# Shaping a nanobody against a nucleotidyltransferase

An arginine juts from a helix of the target, a nucleotidyltransferase from Bacillota, beside a mix of charged and hydrophobic side chains. Our binder, a nanobody, faces this patch. All structures and outcomes here are computed, and none has been measured.

Target: MAEKLINGLSKNDFYKIINVFKSYGEIIEKVLLFGSRARGDFKATSDIDLAIIFRSNCEKIYDIKDQLSEQNIIYTIDVLDYDKISNLKLKKYIDIEGKIIFLTSPEGEVIDNMNKVKDKLEDLEKAIKKLNESLSRDPSLDDIVIDATIQRFEFTYELSWKLMKVYLTYNGSLEVTSPRRAIKEAFKDGIIHQGEKWLKMLEDRNRTSHTYDEEIALEIYQNIKNEYINLFNSLLAEMKARVE

Starting nanobody: QVQLQESGGGLVMTGGSLRLSCAVSGRISNDLVVAWFRQAPGKEREFVSGMFWDVDLTYSADSVKDRFTISRDKTKNTVYLQMNSLKPEDTAVYYCAAFTDPPDSLSTLDKDYDYWGQGTQVTVSS

Predicted complex (target, then binder):
């Protein structure tokens, strides 16, 4: 497979830019990519448009511009101090289309979203393994098999949409604040293809609060065994391919 | 700030087809969901089929998913419900509904929808 570019930039160029911002991690709250590269309608020669949100008023923007110019990146890098933008129309466009490419904690530590994605992916894989283990047992021989399977389904489902959230928030520019929105955006991005089945799974996840009803518990168990495990496996495979 | 207007209802014979239209106006956002509900005489209003405006992703009640298809035409700001193989039990007032702030649950409940059309009558005769 071809190497995936980061907003049209090679990984090397992207990390050159990020490394400059790391040097200023104690004063930079976040950096937003905006313009054509954030929208996805860029050309090969398009500028890199960045807006920096500083934690406090400072005069470091020119130092940062100078360090960016020393990175041997062939593209023009336009950098703005977000809080000093006087053009309200421009500020609104940055708010709407901006993608976070660099973020720090209040303590100044860099938040690495790819590590978060990899961590969630490992958690999902472990959860799927445990869910498969419960599905391999005969529920007629041990009446707690259904309960255990439903519990493991709930956990695996939560990890699934939160993995979508972490991945899409930092690659897609929108806040993903709910399972329903995560499913919609994952379908739009091609992470999942069976969107209607994922929405049905959302419905069954909400119904697990009613599994004291044996008929409901059996119905949900059968759906997990026959359909939902396959949805989780497909998500795992797709996300592994995207993150290596 | 979304306005909905249904059309296309009428009388049709059992086994026939009918297409309902829902004209959508006002502020249409990427989060907009549009759905069809129906209410038969003496019964509760029930979900029929819905879709996201932003993406071609649909969901339908099990009772109609093999016979009814929801779609939209963004250039006409219109959502359609194609109803095939109609049965007398499909007789109802059909409502177009929408919301823009999706809940955390599946949106098959009428209480989750903020905007409603006036409804259009569909009558399926024997």
């Amino acid at each position: 497979m071809a190497e995936k570019l980061i907003n049209g930039l090679s990984k090397n160029d992207f990390y050159k830019i990020i490394n400059v911002f790391k040097s200023y991690g104690e004063i930079i709250e976040k950096v937003l990519l905006f313009g054509s590269r954030a929208r996805g309608d860029f050309k090969a020669t398009s500028d890199i448009d960045l807006a920096i949100i500083f934690r406090s008023n400072c005069e470091k923007i020119y130092d940062i511009k100078d360090q960016l110019s020393e990175q041997n990146i062939i593209y023009t890098i336009d950098v703005l101090d977000y809080d000093k933008i006087s053009n309200l129309k421009l500020k609104k466009y940055i708010d709407i289309e901006g993608k976070i490419i660099f973020l720090t904690s209040p303590e100044g530590e860099v938040i690495d979203n790819m590590n978060k994605v990899k961590d969630k992916l490992e958690d999902l894989e472990k959860a799927i393994k445990k869910l498969n283990e419960s599905l391999s047992r005969d529920p007629s021989l041990d009446d707690i098999v259904i309960d255990a399977t439903i519990q493991r389904f709930e956990f695996t489902y939560e990890l699934s949409w939160k993995l979508m959230k972490v991945y899409l928030t930092y690659n897609g520019s929108l806040e993903v604040t709910s399972p329903r929105r995560a499913i919609k955006e994952a379908f739009k991005d091609g992470i999942i293809h069976q969107g209607e089945k994922w929405l049905k799974m959302l419905e069954d996840r909400n119904r697990t609060s009613h599994t004291y009803d044996e008929e409901i518990a059996l119905e949900i168990y059968q759906n997990i065994k026959n359909e939902y495990i396959n949805l989780f496996n497909s998500l795992l495979a797709e996300m592994k391919a995207r993150v290596e | 700030q979304v306005q909905l207007q249904e059309s296309g209802g009428g009388l049709v014979m059992t086994g026939g087809s009918l297409r309902l239209s829902c004209a959508v106006s006002g502020r249409i956002s990427n989060d907009l969901v549009v759905a069809w509900f129906r209410q038969a005489p003496g019964k509760e209003r029930e979900f029929v089929s819905g879709m996201f405006w932003d993406v071609d992703l649909t969901y339908s009640a099990d009772s109609v998913k093999d016979r009814f298809t929801i779609s939209r035409d963004k250039t006409k700001n219109t959502v359609y419900l194609q109803m095939n193989s109609l049965k007398p039990e499909d007789t109802a007032v059909y409502y177009c509904a929408a919301f823009t702030d999706p809940p955390d649950s599946l949106s098959t409940l009428d209480k989750d929808y903020d905007y409603w059309g006036q409804g259009t009558q569909v009558t399926v005769s024997s």

Numbering runs sequentially along each chain, without an antibody scheme. Mutations are always in the binder, and each design is compared with the template, the best design so far.

At the start, the binder's CDR2 loop lies against target K184, F187 and L199, while its CDR3 loop reaches target R180 and E203.

## S107T+T108F

Does S107T+T108F bind less well than the starting template?

Prediction: No, it binds better. In CDR3, S107 only grazed target R180 and T108 had no lasting partner. Now T107 rests on target L202 and E203, and F108 covers target L199, which binder L106 releases. The added hydrophobic surface plausibly suits these leucines. Both mutations are kept.

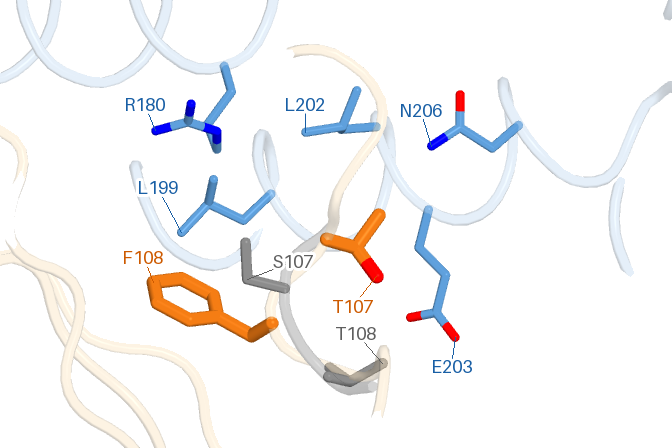
S107T+T108F near target R180, L199, L202 and E203, with old side chains gray, new ones orange and target residues blue. Only one of the repeated predictions is pictured each time, with dashes for its possible hydrogen bonds; the text follows the consensus of the predictions, so the two can differ.

## P102E+P103G+L106F

Does P102E+P103G+L106F lose or gain affinity?

Prediction: It loses affinity. All three CDR3 positions used to brush target R180. F106 now leans on target P179, while E102 and G103 only skim the preceding target loop. Binder D101 loses its salt bridge to target R181, which may contribute. The template stays.

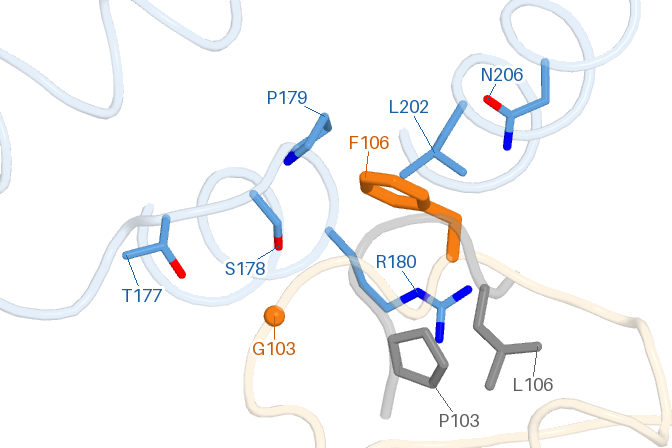
L106F and P103G near target T177, S178, P179 and R180.

## L57R+Y59F+D104E

Would L57R+Y59F+D104E be preferred over the template?

Prediction: No, the template binds far better. In it, L57 nestles against target F187, G195 and L199, Y59 against L199 and K200, and D104 against S178. The variant has no reliable pose. Arginine seems ill suited to the hydrophobic seat of L57, though any of the three could be responsible.

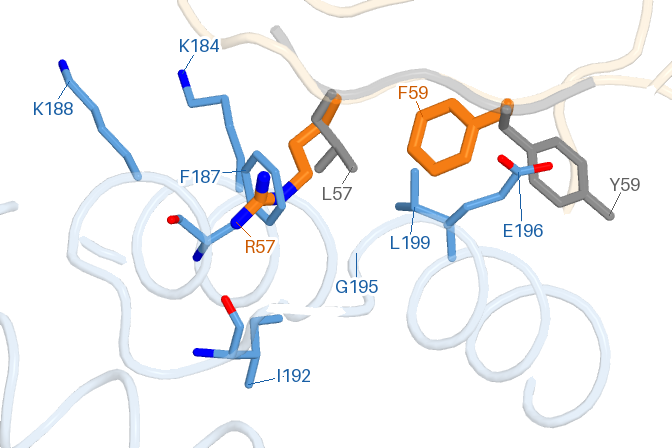
L57R and Y59F, laid onto the earlier pose, near target F187, G195 and L199.

## P102E+P103G+L109P

What is the expected effect of P102E+P103G+L109P?

Prediction: It greatly enhances binding. E102 and G103 touch target R180 only lightly, like the prolines before them, and P109 gives up the leucine's contact with target E203. Elsewhere, binder S60 and D62 engage target K200, and binder D101 shifts its salt bridge from R181 to R180.

Moving the prolines may reshape CDR3. The same first two mutations lost ground alongside L106F, so context matters. All three are kept.

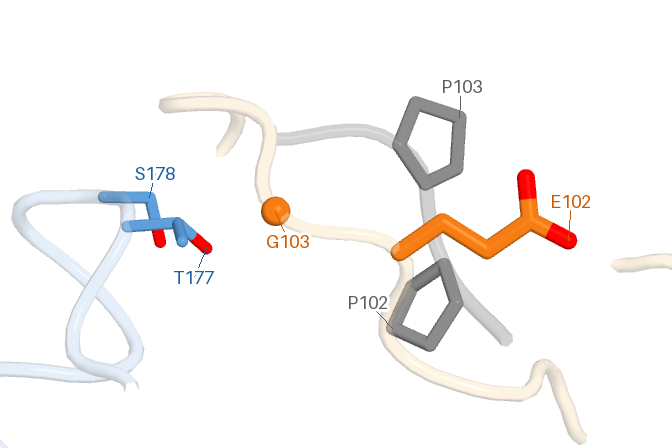
P102E and P103G near target T177 and S178, with the old binder laid onto the new pose.

## Y59D+D104N+P109K

Does Y59D+D104N+P109K bind less well than the new template?

Prediction: Yes, far less well. Y59 lay on target L199 and K200 and hydrogen-bonded to E203. D59 pairs with K200 but sits near the like-charged E203, and K109 does the reverse. N104 loses the aspartate's salt bridge to target R180. New charge pairs apparently cannot repay these losses.

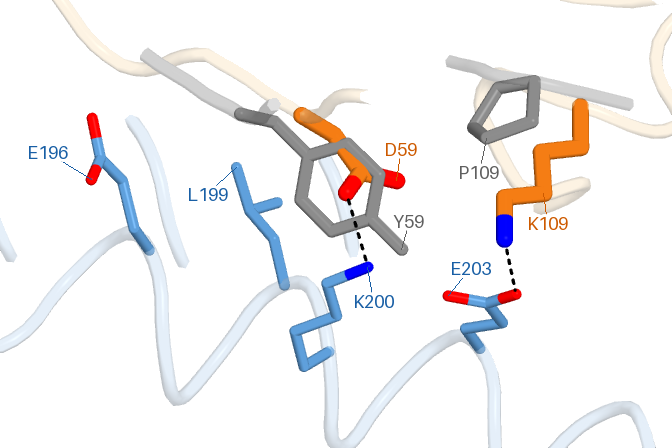
Y59D and P109K near target L199, K200 and E203.

## G103S+F108T

Does G103S+F108T lose or gain affinity?

Prediction: It loses a great deal. F108, which rests on target R180 in this template, becomes a threonine with no stable contact. S103 skims target S178 and R180 much as glycine did. Lost ring packing or reduced backbone freedom could be the cause.

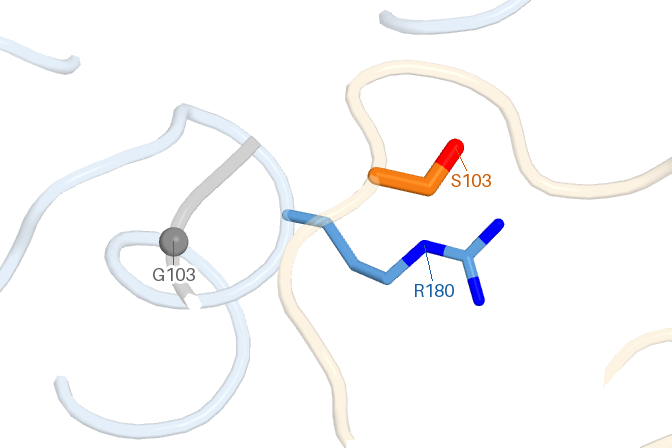
G103S beside target R180, with the old binder laid onto the new pose.

## T58W+F108L

Would T58W+F108L be preferred over the template?

Prediction: No, they bind about equally. W58 lies against target E196, which threonine hardly reached, while L108 keeps only a faint touch on target R180. A gain may offset a loss, or both changes may be harmless. Neither is kept.

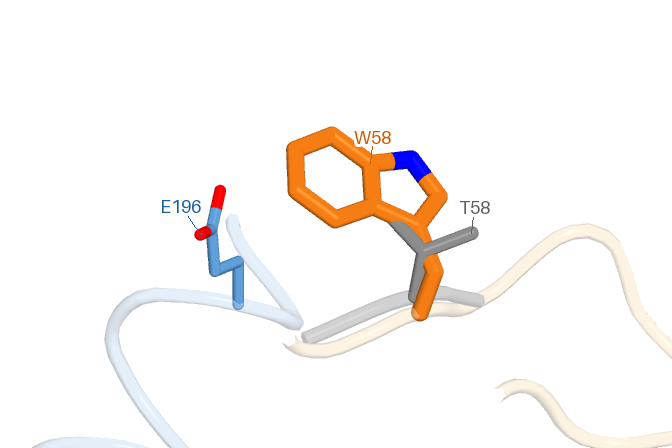
T58W beside target E196.

## L57Q+F99L+P109R

What should L57Q+F99L+P109R do to binding?

Prediction: It sharply diminishes binding. L57 had covered target F187 and L199, F99 had rested on R180, and P109 had no regular partner. No trustworthy pose emerges. Again a polar residue at 57 accompanies a large loss, though it is not tested alone.

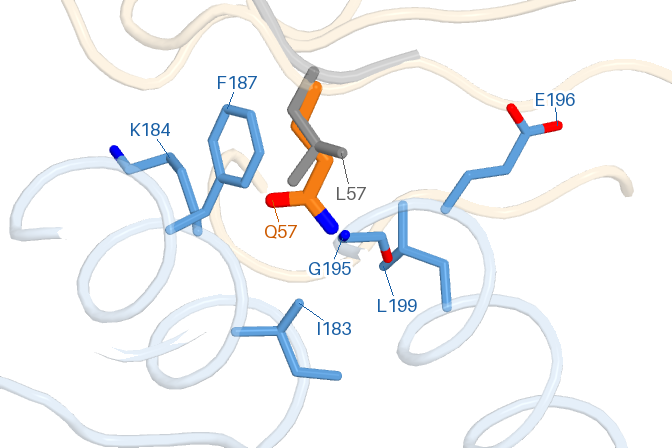
L57Q, laid onto the earlier pose, near target F187, G195 and L199.

## D31N+D54L+P109F

Does D31N+D54L+P109F bind less well than the template?

Prediction: Yes, much less well. D31 in CDR1 formed salt bridges with target R181 and K184, and D54 in CDR2 with K184 and K188, while P109 was largely free. The variant cannot be placed with confidence. Removing both acids probably leaves this positive ridge uncompensated.

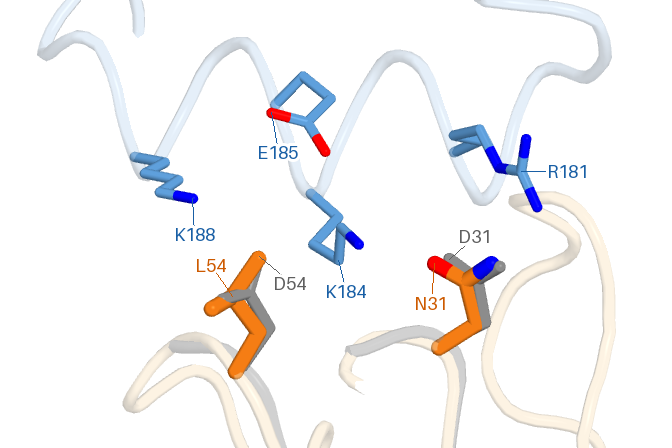
D54L and D31N, laid onto the earlier pose, near target R181, K184 and K188.

## T58Q+Y59F

Does T58Q+Y59F lose or gain affinity?

Prediction: It loses heavily. Q58, like threonine, scarcely meets target E196. F59 still covers target L199 and K200 but lacks the hydroxyl that bonded to E203, and neighboring binder S60 loses its backbone hydrogen bonds to the target. The hydroxyl may help position this stretch.

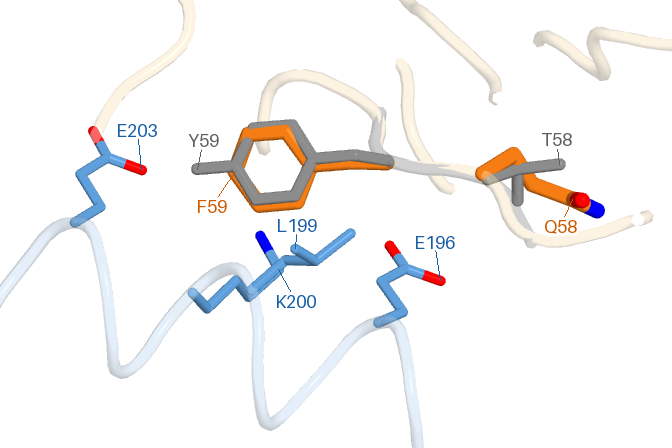
Y59F and T58Q near target E196, L199, K200 and E203.

## N30D+F99A+L106F

Would N30D+F99A+L106F be preferred over the template?

Prediction: Yes, it binds better. D30 only brushes target K184, as asparagine did. A99 largely vacates target R180, and F106 lies against it, where leucine had made a backbone hydrogen bond. Aromatic rings pack well on arginine, and shrinking residue 99 may make room, which could explain why L106F fares better in this company. All three are kept.

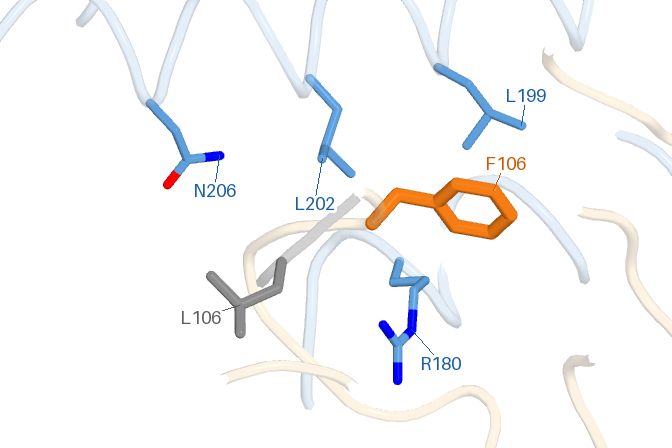
L106F near target R180, L199, L202 and N206.

## F52E+T58N+D101W

What is the expected effect of F52E+T58N+D101W?

Prediction: It greatly diminishes binding. In the new template, F52 spans target R180, K184 and L199, T58 hydrogen-bonds to E196, and D101 forms salt bridges with R181 and K184. The variant finds no dependable pose, plausibly because both a central ring and a well-placed acid are gone.

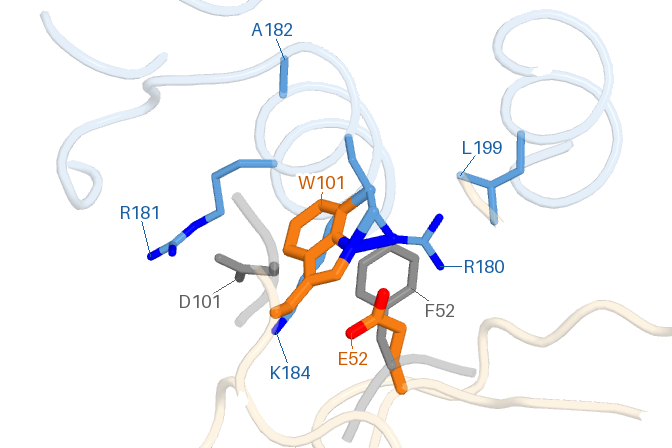
D101W and F52E near target R180, R181, K184 and L199.

## F52L+D54E+F108A

Does F52L+D54E+F108A bind less well than the template?

Prediction: Yes, less well. L52 keeps the ring's partners, and E54 keeps the salt bridges to target K184 and K188. A108, however, loses the phenylalanine's contact with target N206, and binder D101 loosens from R181. Even conservative swaps may disturb the fit, or the missing bulk at 108 may be the cost.

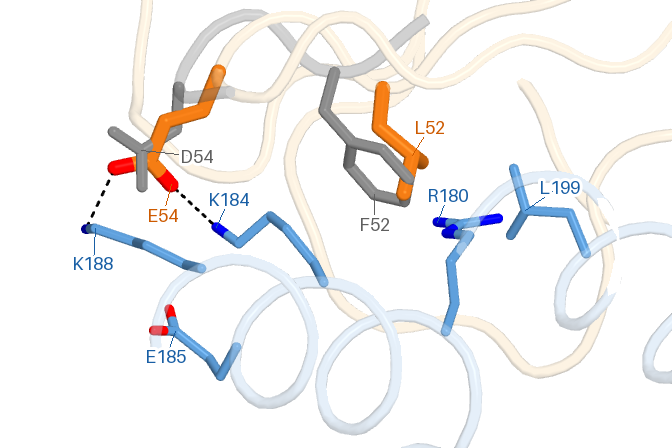
D54E and F52L near target R180, K184, K188 and L199.

## V55Y+L57F+D112E

Does V55Y+L57F+D112E lose or gain affinity?

Prediction: It loses a great deal. Y55 keeps the valine's contacts with target F187 and K188 but leaves K184, while F57 adds I183 and K184. Residue 112 remains peripheral. Binder F52 slips off target L199, suggesting that the larger rings crowd CDR2.

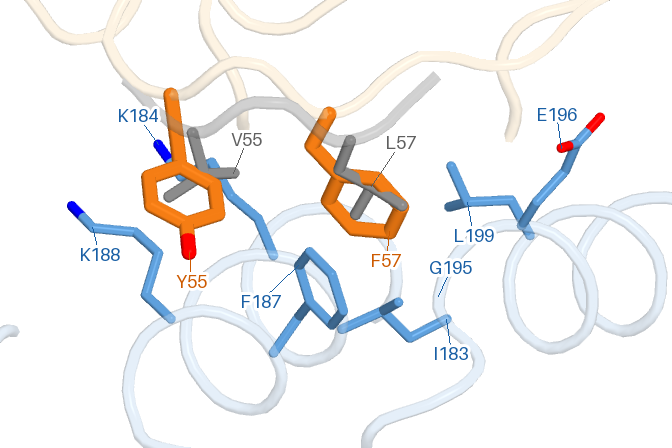
L57F and V55Y near target I183, K184, F187 and L199.

## F52E+V55E+T100E

Would F52E+V55E+T100E be preferred over the template?

Prediction: No, the template binds far better. F52 and V55 had covered target L199 and F187 along with nearby lysine stems, and the T100 backbone had bonded to R180. No convincing pose remains. Despite the positive charges nearby, positions 52 and 55 seem to need nonpolar side chains.

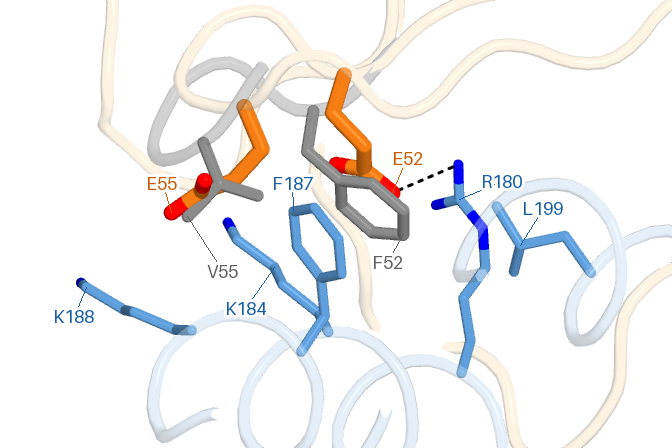
F52E and V55E, laid onto the earlier pose, near target K184, F187 and L199.

## T58S+G103R+S105T

What should T58S+G103R+S105T do to binding?

Prediction: It diminishes binding. S58 loses the hydrogen bond to target E196, while T105 keeps its backbone bond to R180 and adds contact with L202. R103 leans on target R180 but loses glycine's backbone-to-backbone bond with it. Binder T100 and D101 also lose backbone bonds, suggesting a displaced loop.

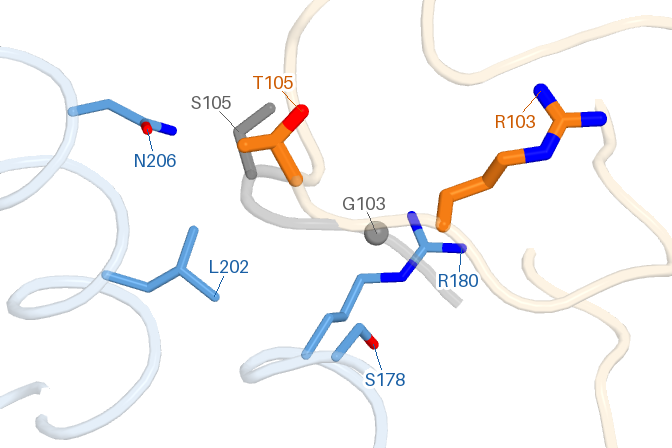
S105T and G103R near target S178, R180 and L202.

## G103S+F106L+T107S

Does G103S+F106L+T107S bind less well than the template?

Prediction: Yes, far less well. S103 loses glycine's backbone bonds to target S178 and R180, and L106 only grazes the arginine that the ring covered. S107 trades packing on target E203 for a hydrogen bond. The loop's grip around R180 appears to unravel.

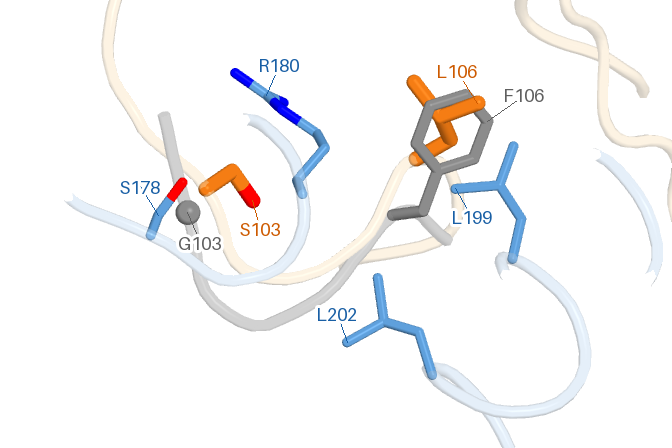
F106L and G103S near target S178, R180, L199 and L202.

## What this target wants

The best design is the template formed by N30D+F99A+L106F, which also carries S107T+T108F and P102E+P103G+L109P. It is predicted to bind far better than the start, with a confidently modelled interface.

Final nanobody: QVQLQESGGGLVMTGGSLRLSCAVSGRISDDLVVAWFRQAPGKEREFVSGMFWDVDLTYSADSVKDRFTISRDKTKNTVYLQMNSLKPEDTAVYYCAAATDEGDSFTFPDKDYDYWGQGTQVTVSS

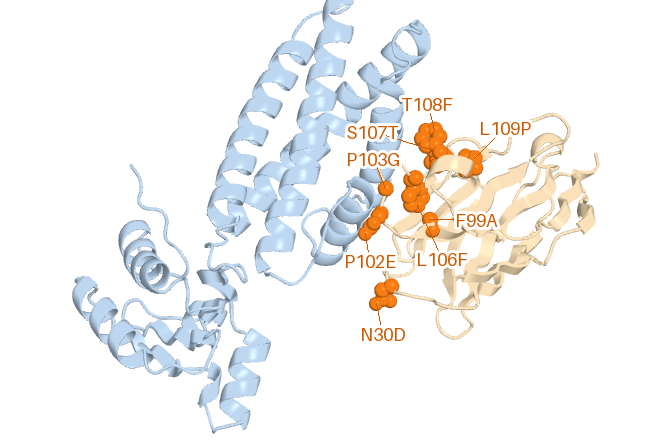
The final complex, with the target pale blue, the binder pale orange and side chains that differ from the start as orange spheres.

Since mutations always came in groups, the lessons for single positions are inferences. The predictions favor a CDR3 that wraps target R180 in backbone hydrogen bonds, with glycine at binder position 103, an aromatic ring at 106 and a small residue at 99. They also favor threonine at 107, a bulky hydrophobic side chain at 108 and proline at 109.

Acids at binder positions 54, 101 and 102 suit the target's ridge of R181, K184 and K188. Binder F52, V55 and L57 supply nonpolar cover for target F187 and L199, with T58 and Y59 meeting E196, K200 and E203.

The predictions argue against charged or polar residues at binder positions 52, 55 and 57, larger rings at 55 and 57 together, replacing G103 or Y59, and stripping away the acids that face the ridge.